The target is replication restart protein PriB.

Target sequence: MTNRLVLSGTVCRAPLRKVSPSGIPHCQFVLEHRSVQEEAGFHRQAWCQMPVIVSGHENQAITHSITVGSRITVQGFISCHKAKNGLSKMVLHAEQIELIDSGD

Starting nanobody, numbered sequentially along its chain: DVQLVESGGGLVQPGGSLRLSCAASGFTSSSYTMGWFRQAPGKEREFIGAIDLRDGSAYYAVSEKGRFTISRDNSKNTLYLQMNSLRPEDTAVYYCAAGRSLLRTRRAEFYSYWGQGTLVTVSS

Predicted complex (target, then binder):
């Protein structure tokens, strides 16, 4: 069953690192997206702050190159997690990250 | 732009060994991974393994261990696939691919550049 999200933006919160009880390391940051989209014949401002998680031992070292201000495109799947206040929190689980060229 | 050219394919007997090469040119600072895939007749393209171009470390398909080894010549932008103990089911077209992802990826859809392929036939 398909679950794929592609989102470009700027890292707006410093990465946080945790190790789950199973011993799996995780790096979580927030990706801020801003764009103008066409919808129903009009231009619409689109904005979001998406939590992104990078999981697994093999990917942790590279996440040290991701800092506040990094411009990236993330592709992966989304999943919701329960927050303490009872509201669902959506997280983008990264499968691919690419740097965005600044146009040189 | 990026060009990948495989070589070294051919006919080999079961139990034999073969080394494939992939010569790469035209890389930009945004290319971070090179890897090998294969496609047998009637099957989908299958990931074998890849190298992270920044640190030289290799990683493989979760199911793959022991028979295939990926290496790189640091001076030549050349990727190698050493295949040992070959079996008839290893018969396939072998593709070199390159990707721009910072993360280790095993899915063909995350590789942006592809060679034309080299045929490996394992038969008596």
């Amino acid at each position: 069953m398909t679950n794929r999200l592609v989102l470009s933006g700027t890292v707006c919160r410093a990465p946080l690192r945790k190790v789950s009880p199973s011993g799996i390391p995780h790096c979580q940051f927030v990706l801020e997206h801003r764009s103008v989209q066409e919808e129903a014949g009009f231009h619409r401002q689109a904005w979001c702050q998406m939590p992104v998680i990078v999981s697994g031992h093999e990917n942790q070292a590279i996440t040290h190159s991701i800092t506040v201000g990094s411009r990236i495109t993330v592709q992966g799947f989304i999943s919701c997690h329960k927050a303490k206040n009872g509201l669902s929190k959506m997280v983008l689980h990264a499968e691919q990250i690419e740097l965005i060229d600044s146009g040189d | 732009d990026v060009q990948l050219v495989e070589s070294g394919g051919g006919l080999v007997q079961p139990g034999g060994s073969l080394r494939l090469s992939c010569a790469a040119s035209g890389f930009t600072s945004s290319s971070y991974t090179m890897g090998w895939f294969r496609q047998a007749p009637g099957k989908e393209r299958e990931f074998i393994g890849a190298i992270d171009l920044r640190d030289g470390s290799a990683y493989y398909a979760v199911s793959e261990k022991g028979r295939f080894t990926i290496s790189r010549d640091n001076s030549k932008n050349t990727l190698y696939l050493q295949m040992n103990s070959l079996r008839p089911e290893d018969t396939a077209v072998y593709y070199c691919a390159a990707g721009r992802s910072l993360l280790r990826t095993r899915r063909a859809e995350f590789y942006s550049y592809w060679g034309q392929g080299t045929l490996v036939t394992v038969s008596s």

All structures and changes in binding described here are computational predictions, and none has been checked by measurement.

## Round 1: Y32H + D55A + R106P

With Y32H + D55A + R106P, one replacement in each CDR, the nanobody is predicted to bind more weakly. In the starting design, binder Tyr32 grazes target Leu99, Asp55 has no stable contact, and Arg106 forms a salt bridge with target Glu58. Proline cannot keep that bridge and restricts the backbone, a plausible cost, but the variant cannot be placed reliably and the cause stays open. The starting design remains the reference.

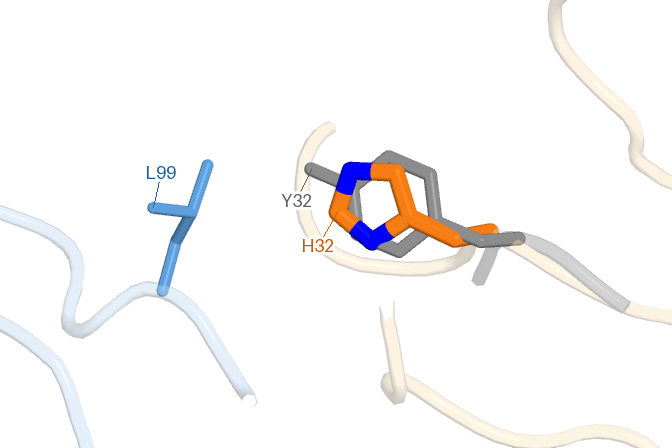
Y32H beside target Leu99, with the old side chain in gray, the new one in orange and the target in blue. Only one of the repeated predictions is pictured each time, with dashes for its possible hydrogen bonds; the discussion ignores those that don't recur across predictions.

## Round 2: Y32H + L102I + F110H

Y32H + L102I + F110H is predicted to bind more tightly and becomes the reference. Binder His32 rests against target Leu99, which tyrosine only brushed. In CDR3, Ile102 keeps the backbone hydrogen bond to target Ile97 and the packing against Ile97 and Leu99, and adds nonpolar Ile62. Binder His110 gives up target Gln75 but stays against Glu95 and Gln96, forming a hydrogen bond to Glu95 that a phenyl ring cannot offer. Any of the three may contribute.

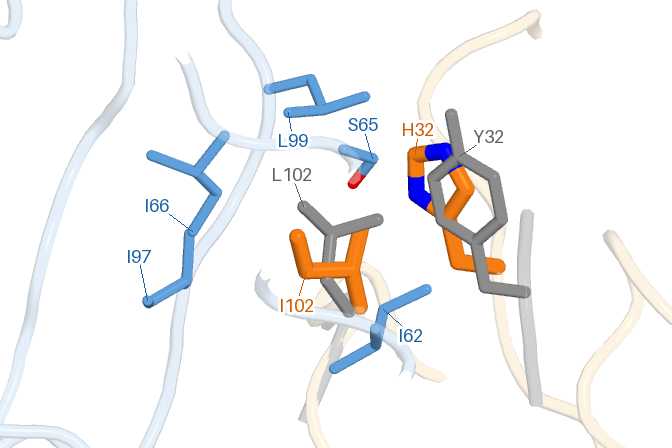
L102I and Y32H with target Ile62, Ser65, Ile66, Ile97 and Leu99.

## Round 3: R100K + S101T + L103F

Far weaker binding is predicted for R100K + S101T + L103F, all in CDR3. In the reference, Arg100 pairs with target Glu98, Ser101 hydrogen-bonds to the backbone of target Ile97, and Leu103 nestles among target Val54, Asn59 and the strand from Ala94 to Ile97. Extra bulk at 101 or 103 may crowd this region, though there is no dependable model of the variant complex to show it.

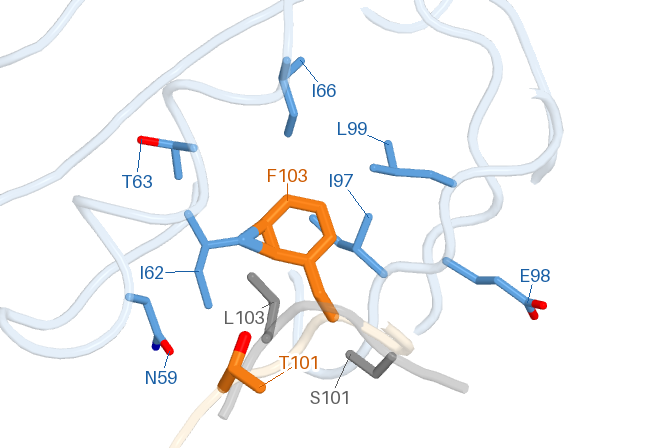
L103F and S101T near target Asn59, Ile62, Ile97 and Glu98.

## Round 4: S31I + T33S

The CDR1 pair S31I + T33S is predicted to bind more tightly, and both replacements join the reference. Neither position holds a lasting contact with PriB before or after, so the contacts do not explain the gain.

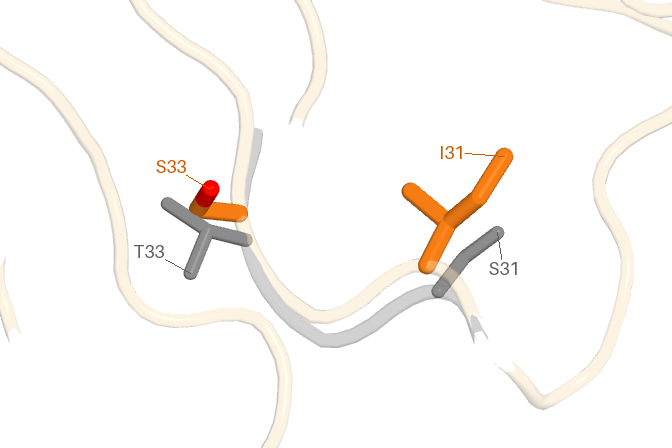
S31I and T33S, with no target residue near enough to draw.

## Round 5: I102L + L103F + H110F

I102L + L103F + H110F, which restores two starting residues, is predicted to bind much more weakly. Binder Leu102 makes the same contacts as isoleucine, Phe103 adds target Ile62, and Phe110 regains target Gln75 but loses the hydrogen bonds to Glu95 and Gln96.

Elsewhere, binder His32 leaves target Leu99, and Ser101 and Arg104 lose their hydrogen bonds to target Ile97 and Asn59, respectively. Such scattered losses suggest that the loop sits differently. The reference is unchanged.

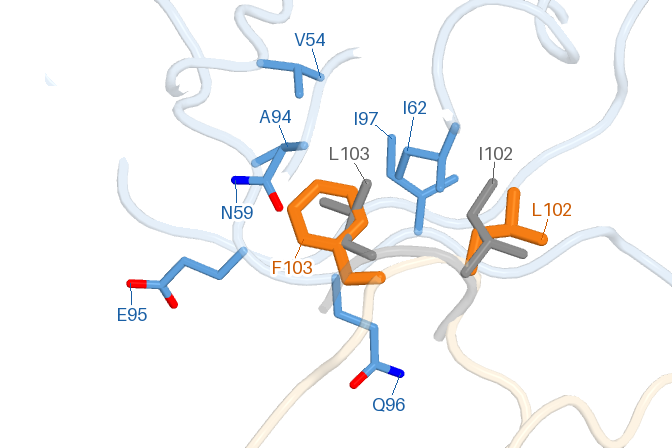
L103F and I102L among target Val54, Asn59, Ile62 and Ala94 to Ile97.

## Round 6: H32V + S101L + H110Y

The prediction for H32V + S101L + H110Y is far weaker binding. The replacements remove the binder's His32 ring from target Leu99, put a bulky nonpolar group in place of Ser101 beside target Gln96, and enlarge the residue facing target Glu95. With no trustworthy placement of the variant, these effects cannot be separated.

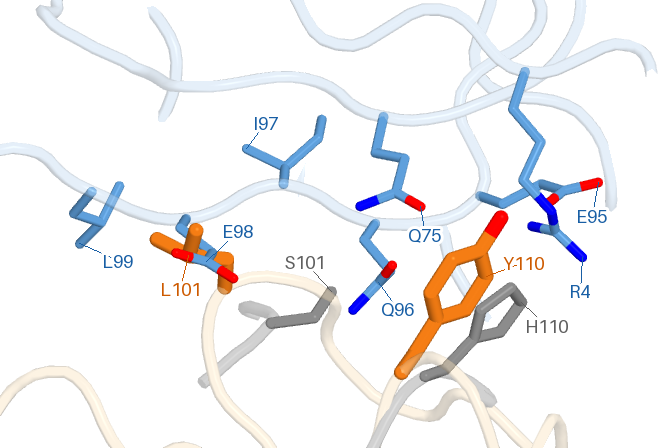
H110Y and S101L laid onto the reference pose, near target Arg4, Gln75 and Glu95 to Leu99.

## Round 7: H110N

H110N alone is predicted to bind more weakly. Binder Asn110 still touches and hydrogen-bonds to target Gln96, but both the packing and the hydrogen bond with Glu95 are gone. A new contact between binder Ile102 and target Ile66 does not compensate. Polarity alone seems insufficient here, and histidine, whose ring spans both strand residues, stays.

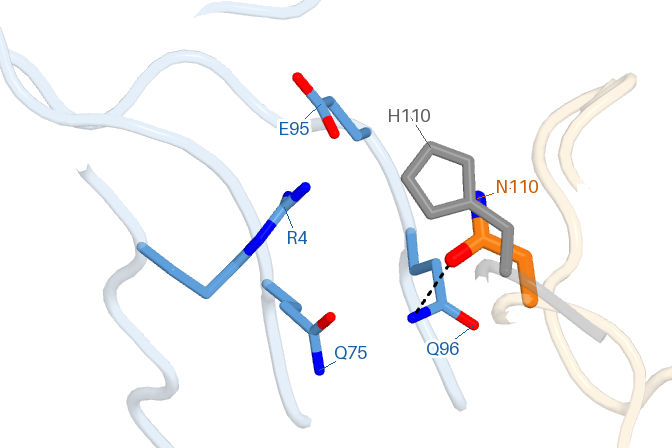
H110N with target Arg4, Gln75, Glu95 and Gln96.

## Round 8: S101A + L103F

With S101A + L103F, the nanobody is expected to bind much more weakly. Alanine removes the hydroxyl from binder position 101, which hydrogen-bonds to the backbone of target Ile97 in the reference, while phenylalanine enlarges the closely surrounded position 103. No reliable complex emerges, and either could be responsible.

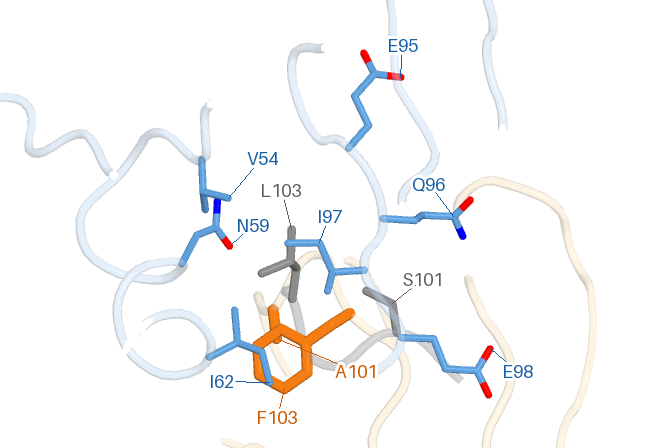
L103F and S101A beside target Val54, Asn59, Ile62 and Glu95 to Glu98.

## Round 9: R54T + S101V + L103Q

R54T + S101V + L103Q is predicted to bind far more weakly, and its position on PriB is uncertain. Binder Arg54 in CDR2 only skims target Ile62 in the reference, so the CDR3 replacements are likelier causes. Valine has no hydroxyl to offer the target strand, and glutamine brings a polar amide to leucine's site among target Val54, Ala94 and Ile97.

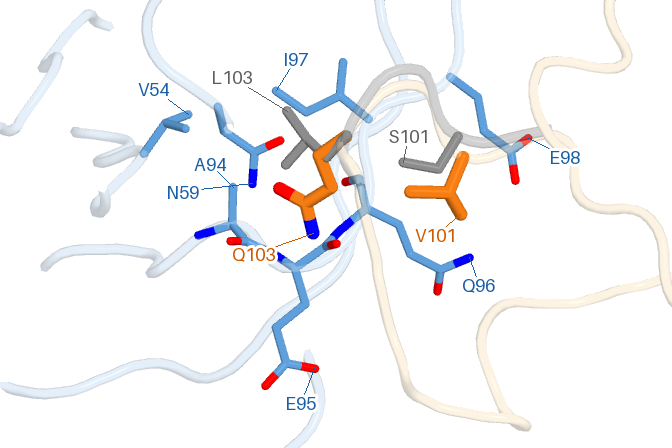
L103Q and S101V superimposed on the reference pose, with target Val54, Asn59 and Ala94 to Glu98.

## Round 10: R54K + L103F + H110R

Predicted binding weakens sharply with R54K + L103F + H110R. Binder Lys54 conserves the charge at a marginal contact. Arg110 could in principle pair with target Glu95, but it sacrifices histidine's compact ring, and Phe103 again adds bulk. The modelled complex is too uncertain to tell which matters.

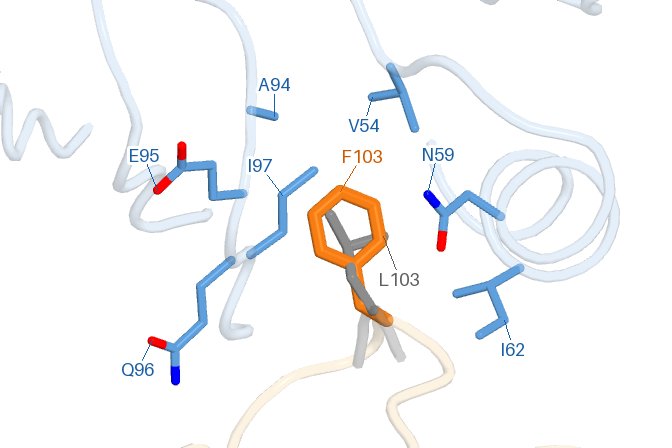
L103F with target Val54, Asn59, Ile62 and Ala94 to Ile97.

## Round 11: L103F

On its own, L103F is predicted to bind much more weakly. Binder Phe103 keeps all of leucine's neighbors and adds target Ile62, yet binder His110 loses its hydrogen bond to target Glu95. The larger, rigid ring probably fits poorly and disturbs nearby geometry, so touching more residues need not mean better packing. This replacement could account for much of the loss in the earlier combinations containing it, though that does not clear its partners.

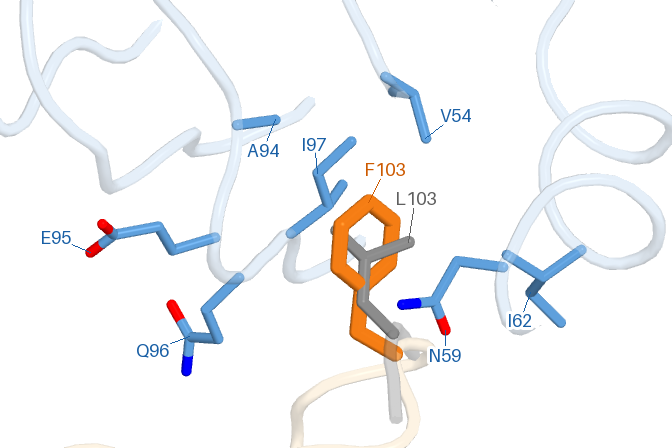
L103F alone, surrounded by target Val54, Asn59, Ile62 and Ala94 to Ile97.

## Round 12: S29M + L103A + T105R

For S29M + L103A + T105R, the computed outcome is far weaker binding. In the reference, binder Ser29 lightly touches target Asp101, and Thr105 brushes target Glu95 and Gln96. Trimming binder Leu103 to alanine would remove much of its packing, a likely cause, but the variant has no credible bound structure and the two larger side chains may also interfere. The round 4 design is still the reference.

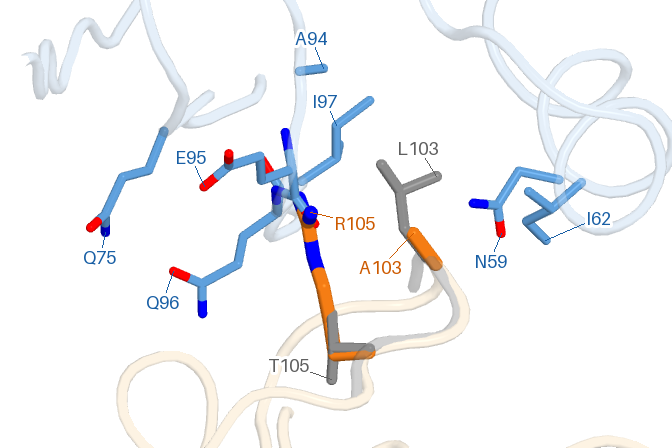
L103A and T105R laid onto the reference pose, near target Asn59, Ile62, Gln75 and Ala94 to Ile97.

## Round 13: T105S

T105S is predicted to bind more tightly and is carried forward. Binder Thr105 has only glancing contact with target Glu95 and Gln96, and serine has no persistent contact at all. Dropping the methyl group may let CDR3 settle more easily, but the contacts give no direct explanation.

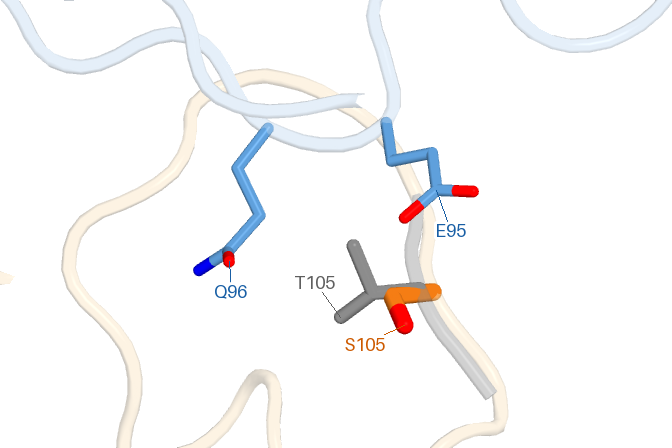
T105S beside target Glu95 and Gln96.

## Round 14: D55G + R100K + Y111W

Tighter binding is predicted for D55G + R100K + Y111W, which becomes the reference. Binder Lys100 still lies against target Glu98 but lacks arginine's salt bridge. Positions 55 in CDR2 and 111 in CDR3 make no steady contact with PriB in either form. The contacts leave the gain unexplained, although the Glu98 bridge appears dispensable in this combination.

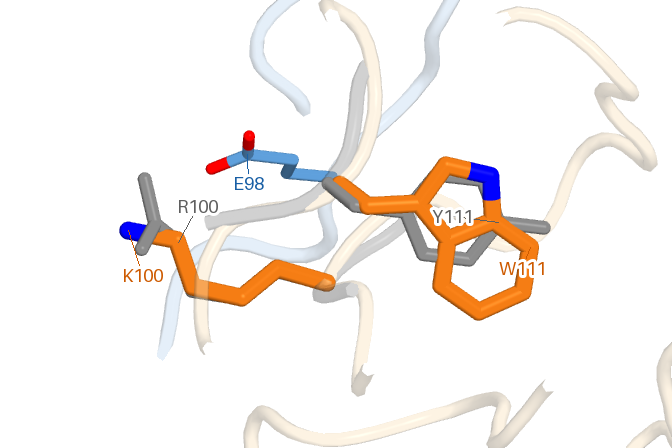
R100K and Y111W with target Glu98.

## Round 15: S101V

The single replacement S101V is predicted to bind far more weakly. Binder Ser101 sits against target Gln96 and hydrogen-bonds to the backbone of Ile97, whereas the valine variant finds no convincing placement. Losing the hydroxyl, adding a branched side chain so near the strand, or both may explain it.

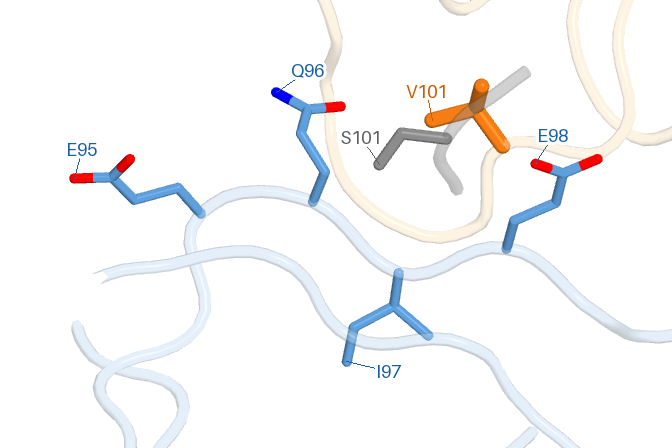
S101V alongside target Glu95, Gln96, Ile97 and Glu98.

## Round 16: K100R + L103F + H110F

With K100R + L103F + H110F, the design is predicted to bind much more weakly. Binder Arg100 recovers its salt bridge with target Glu98, and Phe103 again reaches target Ile62. Phe110 gains target Gln75 but loses the hydrogen bond from its backbone to Gln96, while binder Arg107 comes near the like charge of target Arg4. The restored bridge does not rescue the combination, and round 11 points to Phe103 as a probable cause.

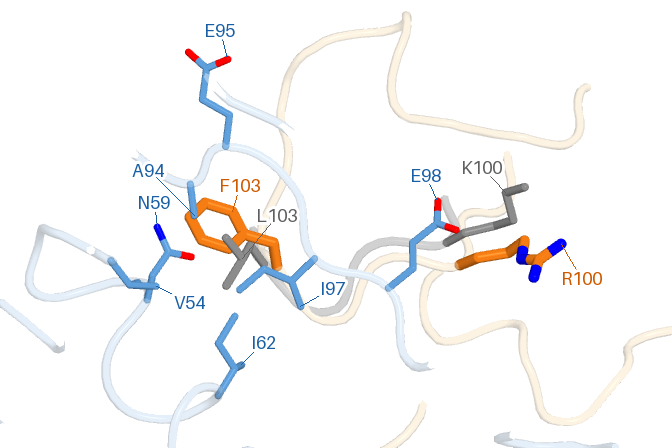
L103F and K100R near target Val54, Asn59, Ile62, Ile97 and Glu98.

## Round 17: S101T + L103I

S101T + L103I is also predicted to bind far more weakly. Binder Thr101 retains serine's contacts, including the hydrogen bond, while Ile103 no longer reaches target Val54. Both new residues branch next to the backbone, which may crowd position 101 or leave the site around 103 underfilled. Neither is tested alone, and neither is kept.

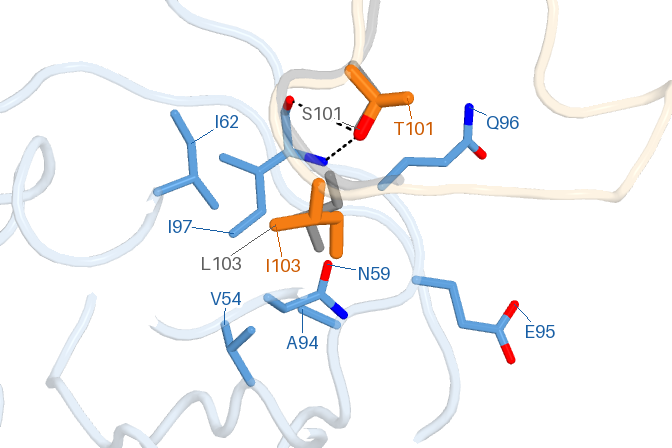
L103I and S101T with target Val54, Asn59, Ile62 and Ala94 to Ile97.

## The resulting design

The best design is the round 14 reference, predicted to bind far more tightly than the start. It carries S31I + Y32H + T33S + D55G + R100K + L102I + T105S + F110H + Y111W, and its interface is modelled with confidence.

Final sequence: DVQLVESGGGLVQPGGSLRLSCAASGFTSSIHSMGWFRQAPGKEREFIGAIDLRGGSAYYAVSEKGRFTISRDNSKNTLYLQMNSLRPEDTAVYYCAAGKSILRSRRAEHWSYWGQGTLVTVSS

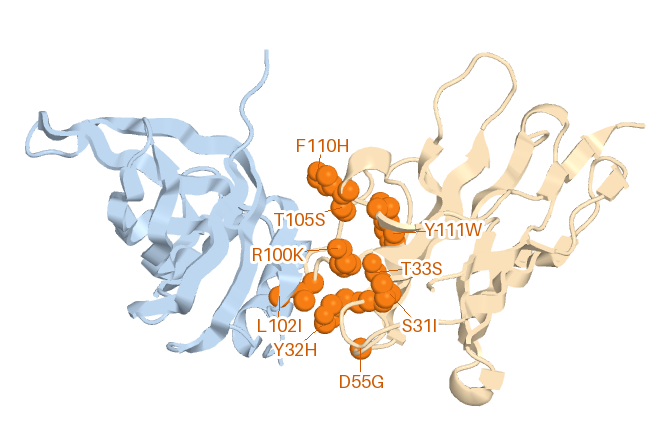
The whole final complex, with PriB in pale blue, the nanobody in pale orange and side chains that differ from the start as orange spheres.

## What PriB wants from a binder

The predictions favor a CDR3 lying along the target strand from Ala94 to Leu99 and against the neighboring helix. Its core is a small, hydrogen-bonding serine at 101, an aliphatic residue at 102 and leucine at 103. Binder Ile102 pairs its backbone with target Ile97 and covers Ile62, Ile66 and Leu99, while binder Leu103 reaches target Val54.

Around this core, the models favor histidine at 110 against target Glu95 and Gln96, although its hydrogen bond to Glu95 is absent from the final complex. Basic binder residues meet the target's glutamates: Arg104 and Arg106 bridge to Glu58, Arg107 bridges to Glu95, and Lys100 rests against Glu98. Their individual contributions are untested.

The clearest replacements to avoid are L103F and S101V, followed by H110N, each of which weakens predicted binding alone. Every variant altering 101 or 103 fares much worse, even when the chemistry is conservative. The predictions favor holding those two fixed and varying positions with little direct contact, such as 31, 33 and 105.